Client: Which surface of the target does this nanobody cover?

Consultant: It lies over one side of a helix, a neighbouring strand and the acidic loop between them, on the iron donor protein CyaY from a Rickettsiales bacterium. All structures and binding effects here are computed, so experiments might show something different.

Client: The target sequence is MSSNFLDLANKTLNEIVILLSEFDDEKFEIDFIDNNLNIEFDNGKLFIISIHEPTSQLWLSSPISGAHHFHQVLKDDLSSWQSTRNKEINLFNIIKTEIKKEINEP

The starting nanobody is QVQLVQSGGGLVQAGGSLRLSCAASVRITHLYSIGWYRQAPGKQRELVADISNYGSTNYADSGKGRFTISRDNAKNTVYLQMNRLKPEDTAVYYCHAAYLVYPSEGAWGQGTQVTVSS

The predicted pose of the binder on its target:
């Protein structure tokens, strides 16, 4: 059960890395340390996506929109991570939107 | 999906040199590692050399001192310079990238034949 969640979570974070790495932009760097995916911009702004195993969630700390908790609404669908607080917020969409905004605004 | 496109390879006489190239569809500093494996007919695929996202290099004994791995981050490309080639180096060479978050998985290039004639 938890190993299935960890596998899906790791694959999801890896898909996010791939998505962001297709931006040919030197304004941010990505690393993965202690179950935290860190996206750090040259201006010091930091997005963190954390694997939270006890709740089977992915947690986003955004310098733009604050804290978000995501759960998977469709098993085996890596794109189905939805905010527990607002059904209209999807993990891939919010990270893509906010990273693009940060790239384009000094 | 990370795509790896290989170039280089071919037929060369013993003692010659070849340079292999592998271009990635993503920034290579966002991969855990990238490098080359090779597989001769009837043999298991074996590591030749790789380079980590921090620039640390690792070489198998068979090519140590003759092979050099390097990267050009601006071009998302990694190179394997192979000098003083021997017939034993004859194999299909595969570029391989390990994923940053999930390094037990990765992407493979299409493979390129290297043939060293005596």

How do they meet?

Consultant: I number sequentially along each chain, without an antibody scheme. In the binder's CDR1, Val26 and His30 touch target Ser21, while Arg27 reaches the backbone around the loop. In CDR3, Tyr99, Leu100, Val101 and Tyr102 line the helix, with the middle two also touching target Phe32 on the strand. Framework Val2 rests against target Ile18.

Client: How does the first step, V26M + V101F, fare?

Consultant: It gives a predicted loss. In CDR1, Met26 only grazes target Ser21, where valine sits snugly. In CDR3, Phe101 picks up target Val17 and Leu37 but leaves Asn10, and binder His30 loses its hydrogen bond to Ser21. Neither mutation is tested alone, so either could be responsible.

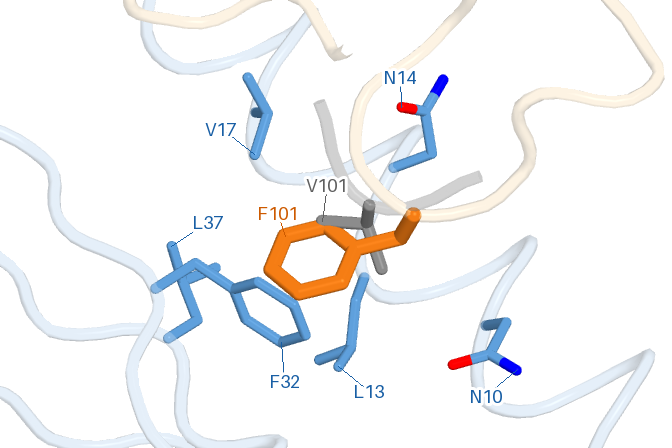
V101F is shown with the old side chain gray, the new one orange and target residues blue, including Asn10, Val17, Phe32 and Leu37. Here and below, any dashes link polar atoms that lie close in one sampled model; the text follows the consensus of the predictions, so the two can differ.

Client: What about R27S in CDR1?

Consultant: The predicted loss is large. Arg27 hydrogen-bonds to the backbone of target Asp25 and Phe28, and with serine the binder has no reliable placement. Serine is probably too short to reach, and it removes a positive charge beside an acidic loop.

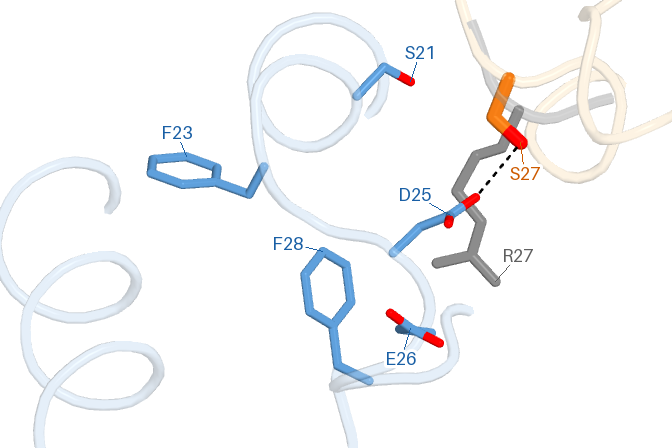
R27S is shown with target Asp25, Glu26 and Phe28.

Client: And N53K in CDR2?

Consultant: That brings a predicted gain. Asn53 has no lasting contact, whereas lysine hydrogen-bonds to the backbone of target Ile30 and lies against Asp31, forming a salt bridge. Its length and charge seem to suit this acidic strand. N53K is carried forward in the best design so far.

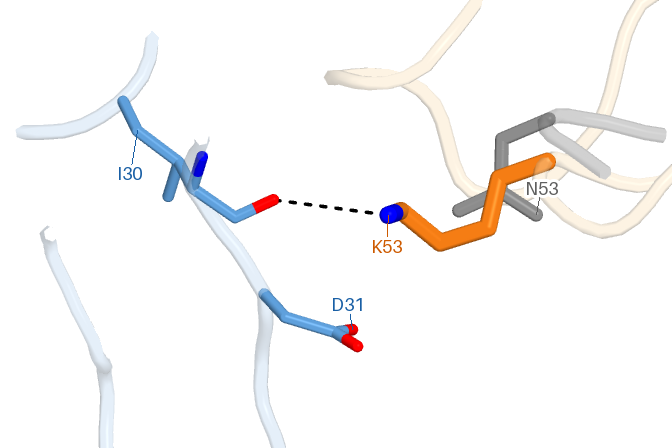
N53K is shown with target Ile30 and Asp31.

Client: What does H30Y in CDR1 do on that background?

Consultant: Predicted binding is about the same. Histidine hydrogen-bonds to target Ser21 and the Ile30 backbone, and touches Phe28 and Ile30. Tyrosine instead rests against Val17, Leu20, Ser21 and Ile30, so broader packing may offset the missing hydrogen bonds. His30 stays.

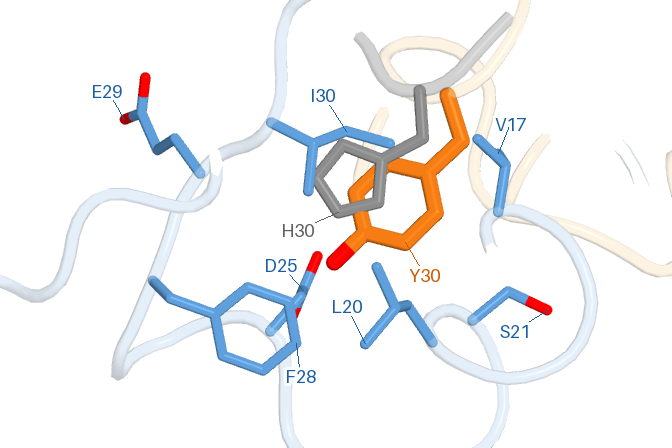
H30Y appears among target Val17, Leu20, Ser21 and Ile30.

Client: And a smaller residue there, H30N?

Consultant: Again there is little predicted change. Asparagine keeps the hydrogen bond to target Ser21 and adds one to Asp25, but gives up Phe28 and Ile30. This site apparently accepts either polar contacts or ring packing. The mutation is not kept.

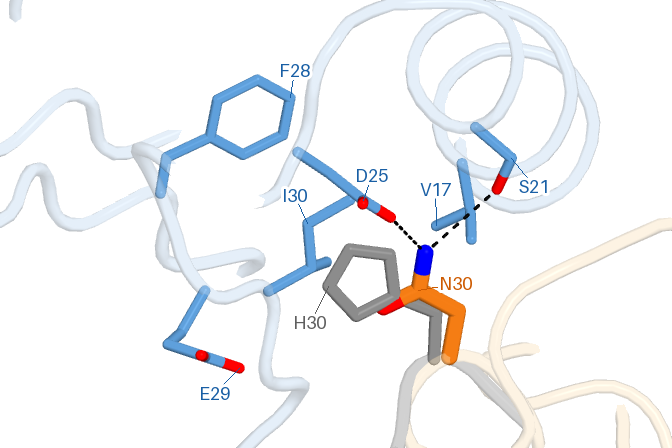
H30N appears with target Ser21, Asp25, Phe28 and Ile30.

Client: What happens with L100E in CDR3?

Consultant: A large predicted loss follows. Leu100 sits against target Ile30, Asp31 and Phe32, and the glutamate variant cannot be placed with confidence. A negative charge probably fits poorly between two hydrophobic residues and beside an aspartate.

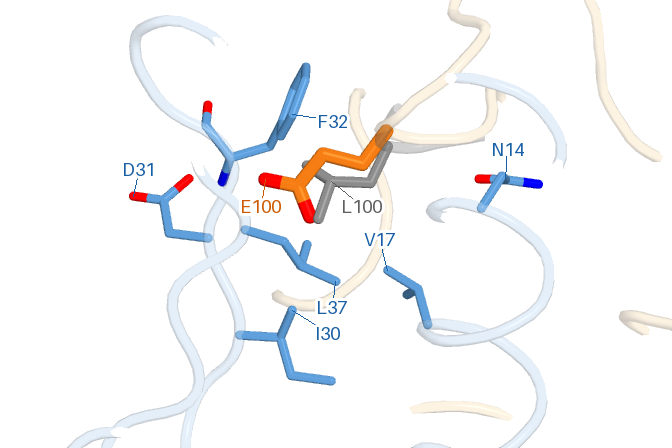
L100E is laid onto the earlier design's pose, with target Ile30, Asp31 and Phe32.

Client: How about Y99F + L100Y, both in CDR3?

Consultant: The pair produces a large predicted loss. Beforehand, Tyr99 touches target Asn14 and Leu100 covers the strand. Afterwards, no dependable arrangement emerges, and this step alone cannot separate the two mutations.

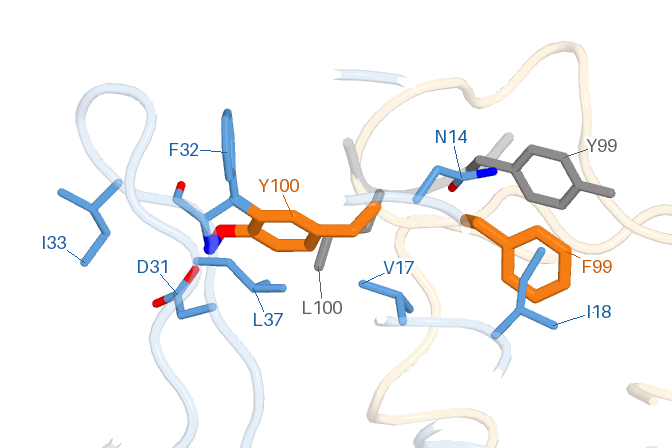
Y99F + L100Y is shown with target Asn14, Ile18, Asp31 and Phe32.

Client: What does Y99F do by itself?

Consultant: It leaves predicted binding essentially level. Phenylalanine leans on target Asn14 as tyrosine does, which suggests that the hydroxyl adds little. The best design so far keeps Tyr99.

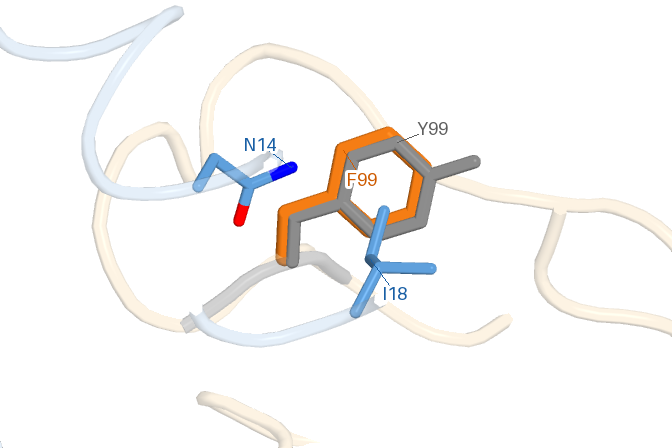
Y99F is shown beside target Asn14 and Ile18.

Client: And L100Y by itself?

Consultant: It causes a large predicted loss, enough to account for the pair's result. Tyrosine keeps target Phe32 but leaves Ile30 and Asp31 for Asn10, Leu13 and Asn14 on the helix. The binder shifts, and its Val101 loses contact with Leu13 and Asn14. The ring seems unable to fit leucine's place and may displace its neighbour instead.

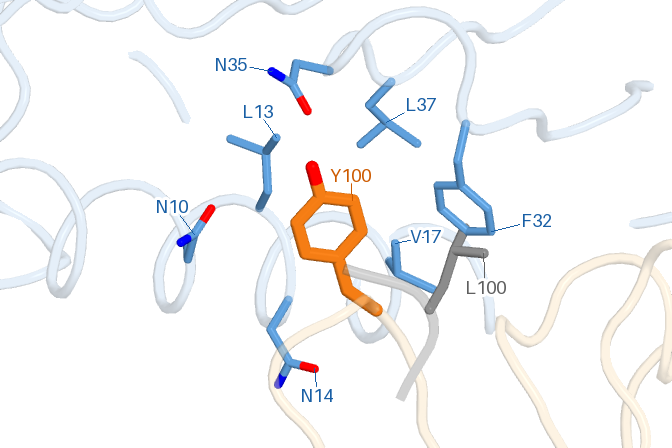
L100Y appears with target Asn10, Leu13, Asn14 and Phe32.

Client: What comes of Y54R in CDR2?

Consultant: There is no clear predicted gain or loss. Tyrosine's hydrogen bond to target Asp31 becomes a salt bridge. Binder Lys53 already pairs with that aspartate, so another positive charge may have little to add. Tyr54 stays.

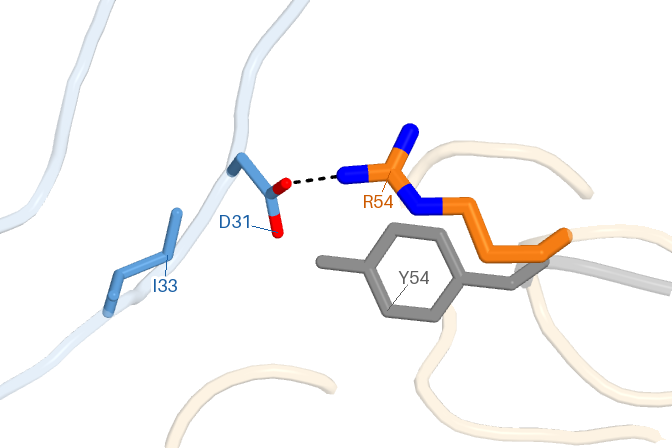
Y54R is shown beside target Asp31 and Ile33.

Client: How does L100A turn out?

Consultant: It gives a large predicted loss, and the binder's position becomes uncertain. Alanine is nonpolar but probably too small to span target Ile30, Asp31 and Phe32 as leucine does. Simply avoiding charge and bulk does not appear sufficient.

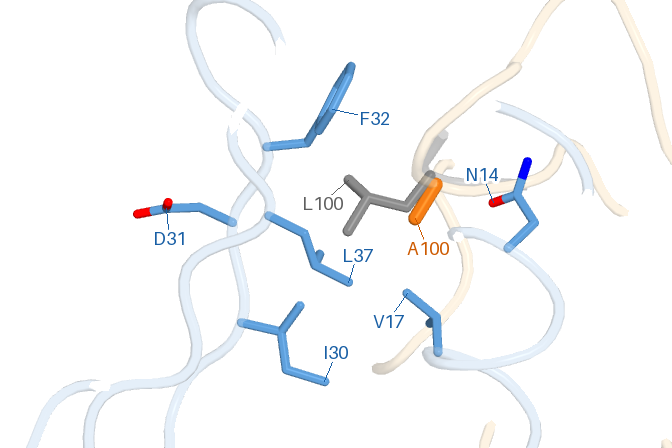
L100A is shown with target Val17, Ile30, Asp31 and Phe32.

Client: And L100W?

Consultant: Here too the predicted loss is large, with no trustworthy arrangement to replace leucine's strand contacts. Tryptophan offers plenty of hydrophobic surface, so the likely problem is its size and flat shape, consistent with the tyrosine result.

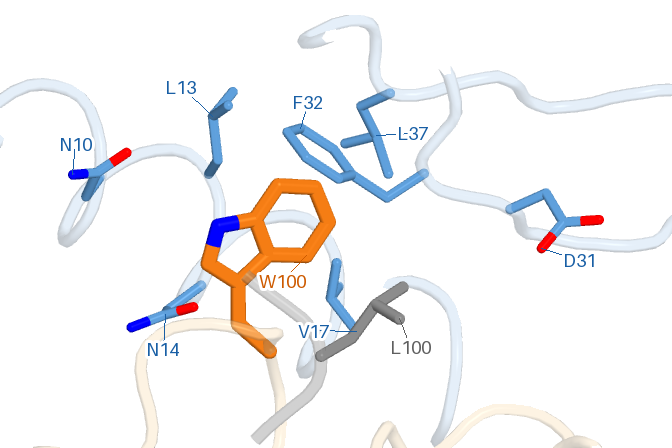
L100W appears among target Leu13, Val17, Phe32 and Leu37.

Client: What about Y99E + L100N?

Consultant: Together they bring a large predicted loss. Polar side chains replace the ring on target Asn14 and the leucine on the strand, and the binder finds no convincing position. Earlier steps make the removal of Leu100 a plausible cause, although neither mutation is isolated.

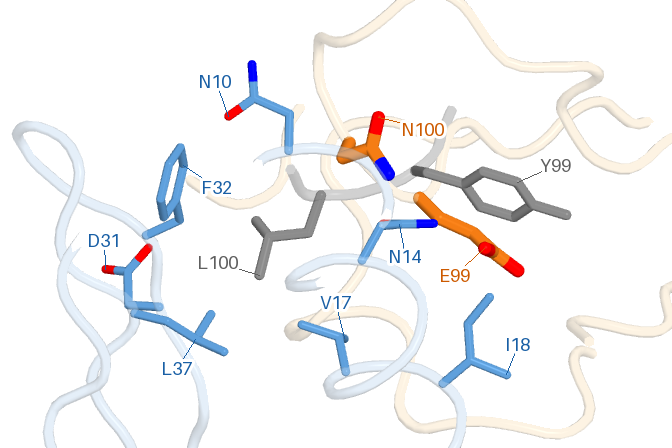
Y99E + L100N is laid onto the earlier design's pose, with target Asn14, Val17, Asp31 and Phe32.

Client: Back in CDR2, what does Y54N do?

Consultant: Predicted binding hardly moves. Asparagine makes no consistent target contact, so the hydrogen bond from Tyr54 to target Asp31 looks dispensable. Alongside Y54R, this suggests a tolerant position. The best design so far is unchanged.

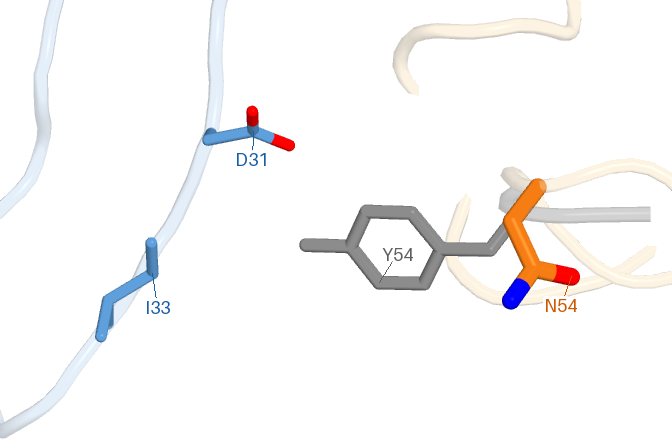
Y54N is shown with target Asp31 and Ile33.

Client: How does H30Y + Y99S compare?

Consultant: It comes out as a predicted loss. Tyr30 again trades histidine's hydrogen bonds for packing along the helix, while Ser99 only brushes target Asn14. Binder Glu105 also comes near the similarly charged target Asp7. Since H30Y alone is neutral, losing the ring at 99 is the likelier cause, though Y99S is not tested separately.

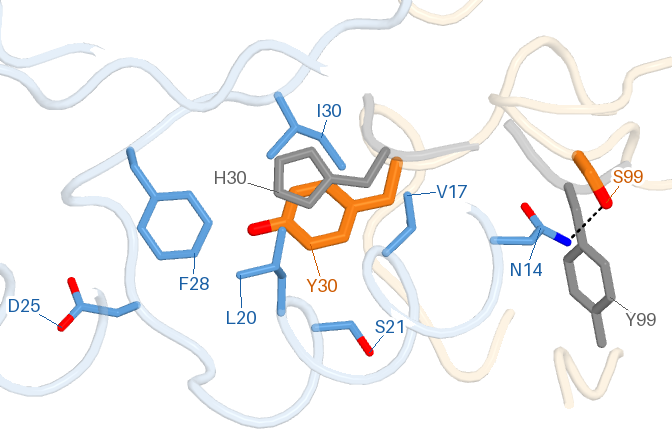
H30Y + Y99S appears with target Asn14, Val17, Leu20, Ser21 and Ile30.

Client: What is the result of V26I in CDR1?

Consultant: It yields a predicted gain. Isoleucine rests on target Ser21 just as valine does, and binder Arg27 loses its contact with target Glu26, so the contacts do not explain the result. V26I joins N53K in the best design so far.

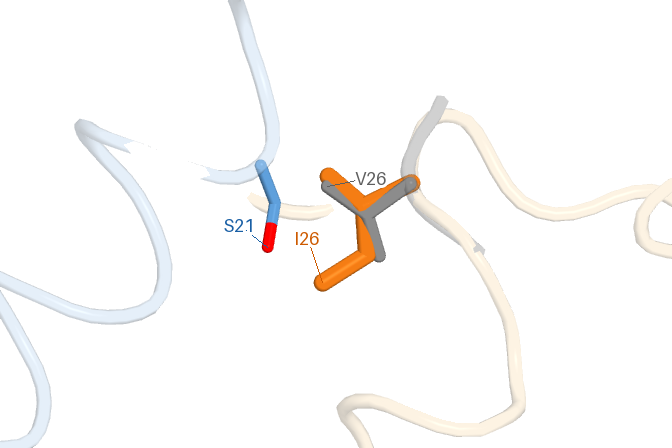
V26I is shown beside target Ser21.

Client: And Y99M in CDR3?

Consultant: That step shows a predicted loss. Methionine still touches target Asn14, so the contact partner offers no explanation. Given that phenylalanine is tolerated, a flat, rigid ring may cover this part of the helix better than a flexible chain.

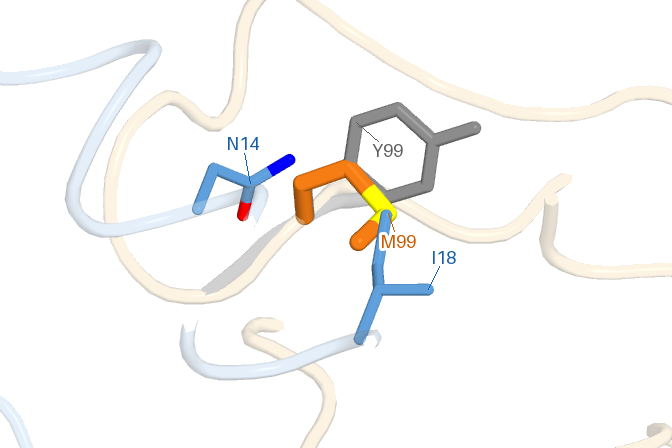
Y99M is shown with target Asn14 and Ile18.

Client: What happens with H30W + L100D?

Consultant: The result is a large predicted loss. In the best design so far, His30 hydrogen-bonds to target Ser21, Glu29 and the Ile30 backbone, while Leu100 touches Val17 and the strand. The variant has no reliable placement. Aspartate may repeat glutamate's problem at 100, so tryptophan at 30 cannot be judged from this pair.

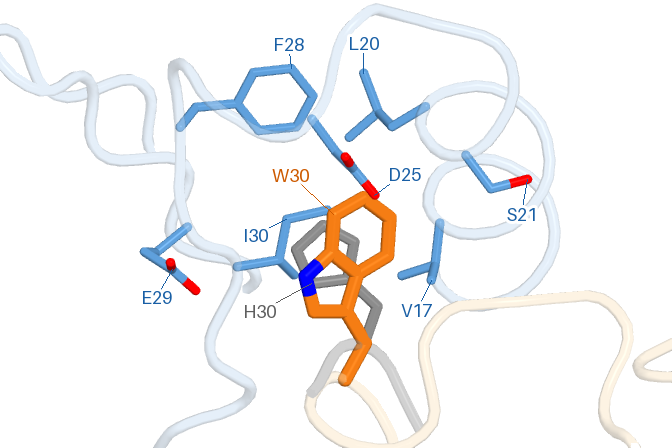
H30W appears with target Ser21, Phe28, Glu29 and Ile30.

Client: How about H30F + Y32R, both in CDR1?

Consultant: They deliver a predicted gain, and both are kept. Phe30 gives up histidine's hydrogen bonds and nestles against target Ser21, Asp24, Phe28 and Ile30. Arg32 just reaches target Phe32, where tyrosine has no stable contact. Binder Arg27 gains a salt bridge to target Asp24 and loses its backbone bond to Asp25, while binder Val2 and Leu100 leave target Ile18 and Val17, respectively. Nonpolar packing and extra positive charge near an acidic surface could each help, but neither mutation can be credited alone.

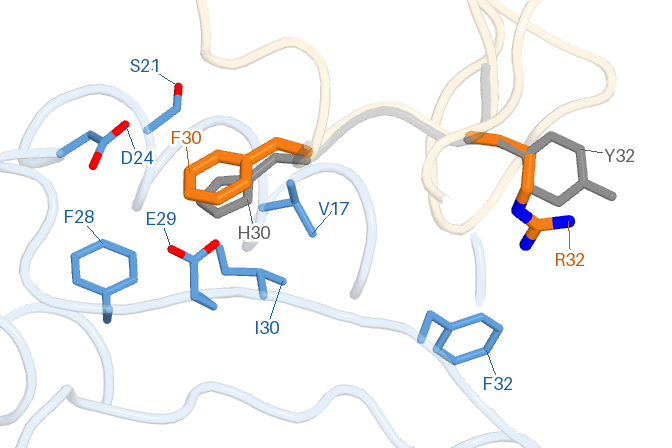
H30F + Y32R is shown with target Ser21, Asp24, Phe28, Ile30 and Phe32.

Client: Which design is best overall?

Consultant: The one carrying V26I + H30F + Y32R + N53K, with a large predicted gain over the start and a confidently modelled interface. Its sequence is QVQLVQSGGGLVQAGGSLRLSCAASIRITFLRSIGWYRQAPGKQRELVADISKYGSTNYADSGKGRFTISRDNAKNTVYLQMNRLKPEDTAVYYCHAAYLVYPSEGAWGQGTQVTVSS

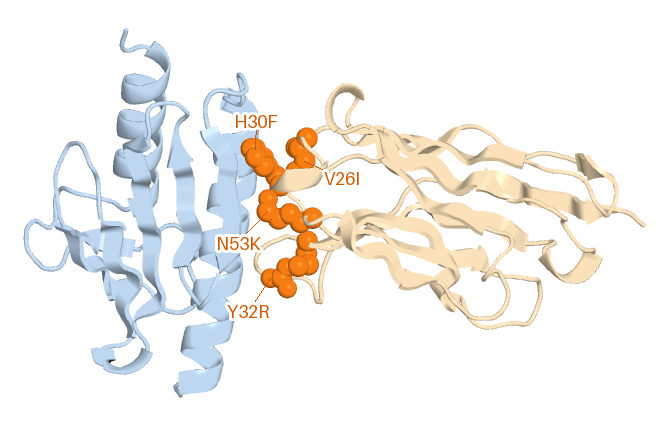
The whole final complex is shown with the target pale blue, the binder pale orange and the side chains that differ from the start as orange spheres.

Client: So what does this target want from a binder?

Consultant: The predictions favor keeping two anchors. One is binder Leu100, a medium-sized, branched hydrophobic side chain against target Ile30, Asp31 and Phe32. The other is binder Arg27, long and positive, which ends up pairing with target Asp24 and Glu29 and bonding to the Phe28 backbone.

Around them, the predictions favor lysine at binder position 53 to reach the strand, isoleucine at 26 against target Ser21, and an aromatic ring at 99 over target Asn14. Binder Phe30 and Arg32 are favored as a pair, although position 30 also tolerates histidine, tyrosine and asparagine. Position 54 is forgiving. Binder Val101 and Tyr102 cover the early part of the helix, but their individual importance is untested.

The changes to avoid are small, acidic or bulky aromatic residues at 100, shortening Arg27 to serine, and probably removing the ring at 99. Positive charge appears to help predicted binding where it reaches a new partner, as at 53, and to add little where it merely replaces an existing contact, as at 54.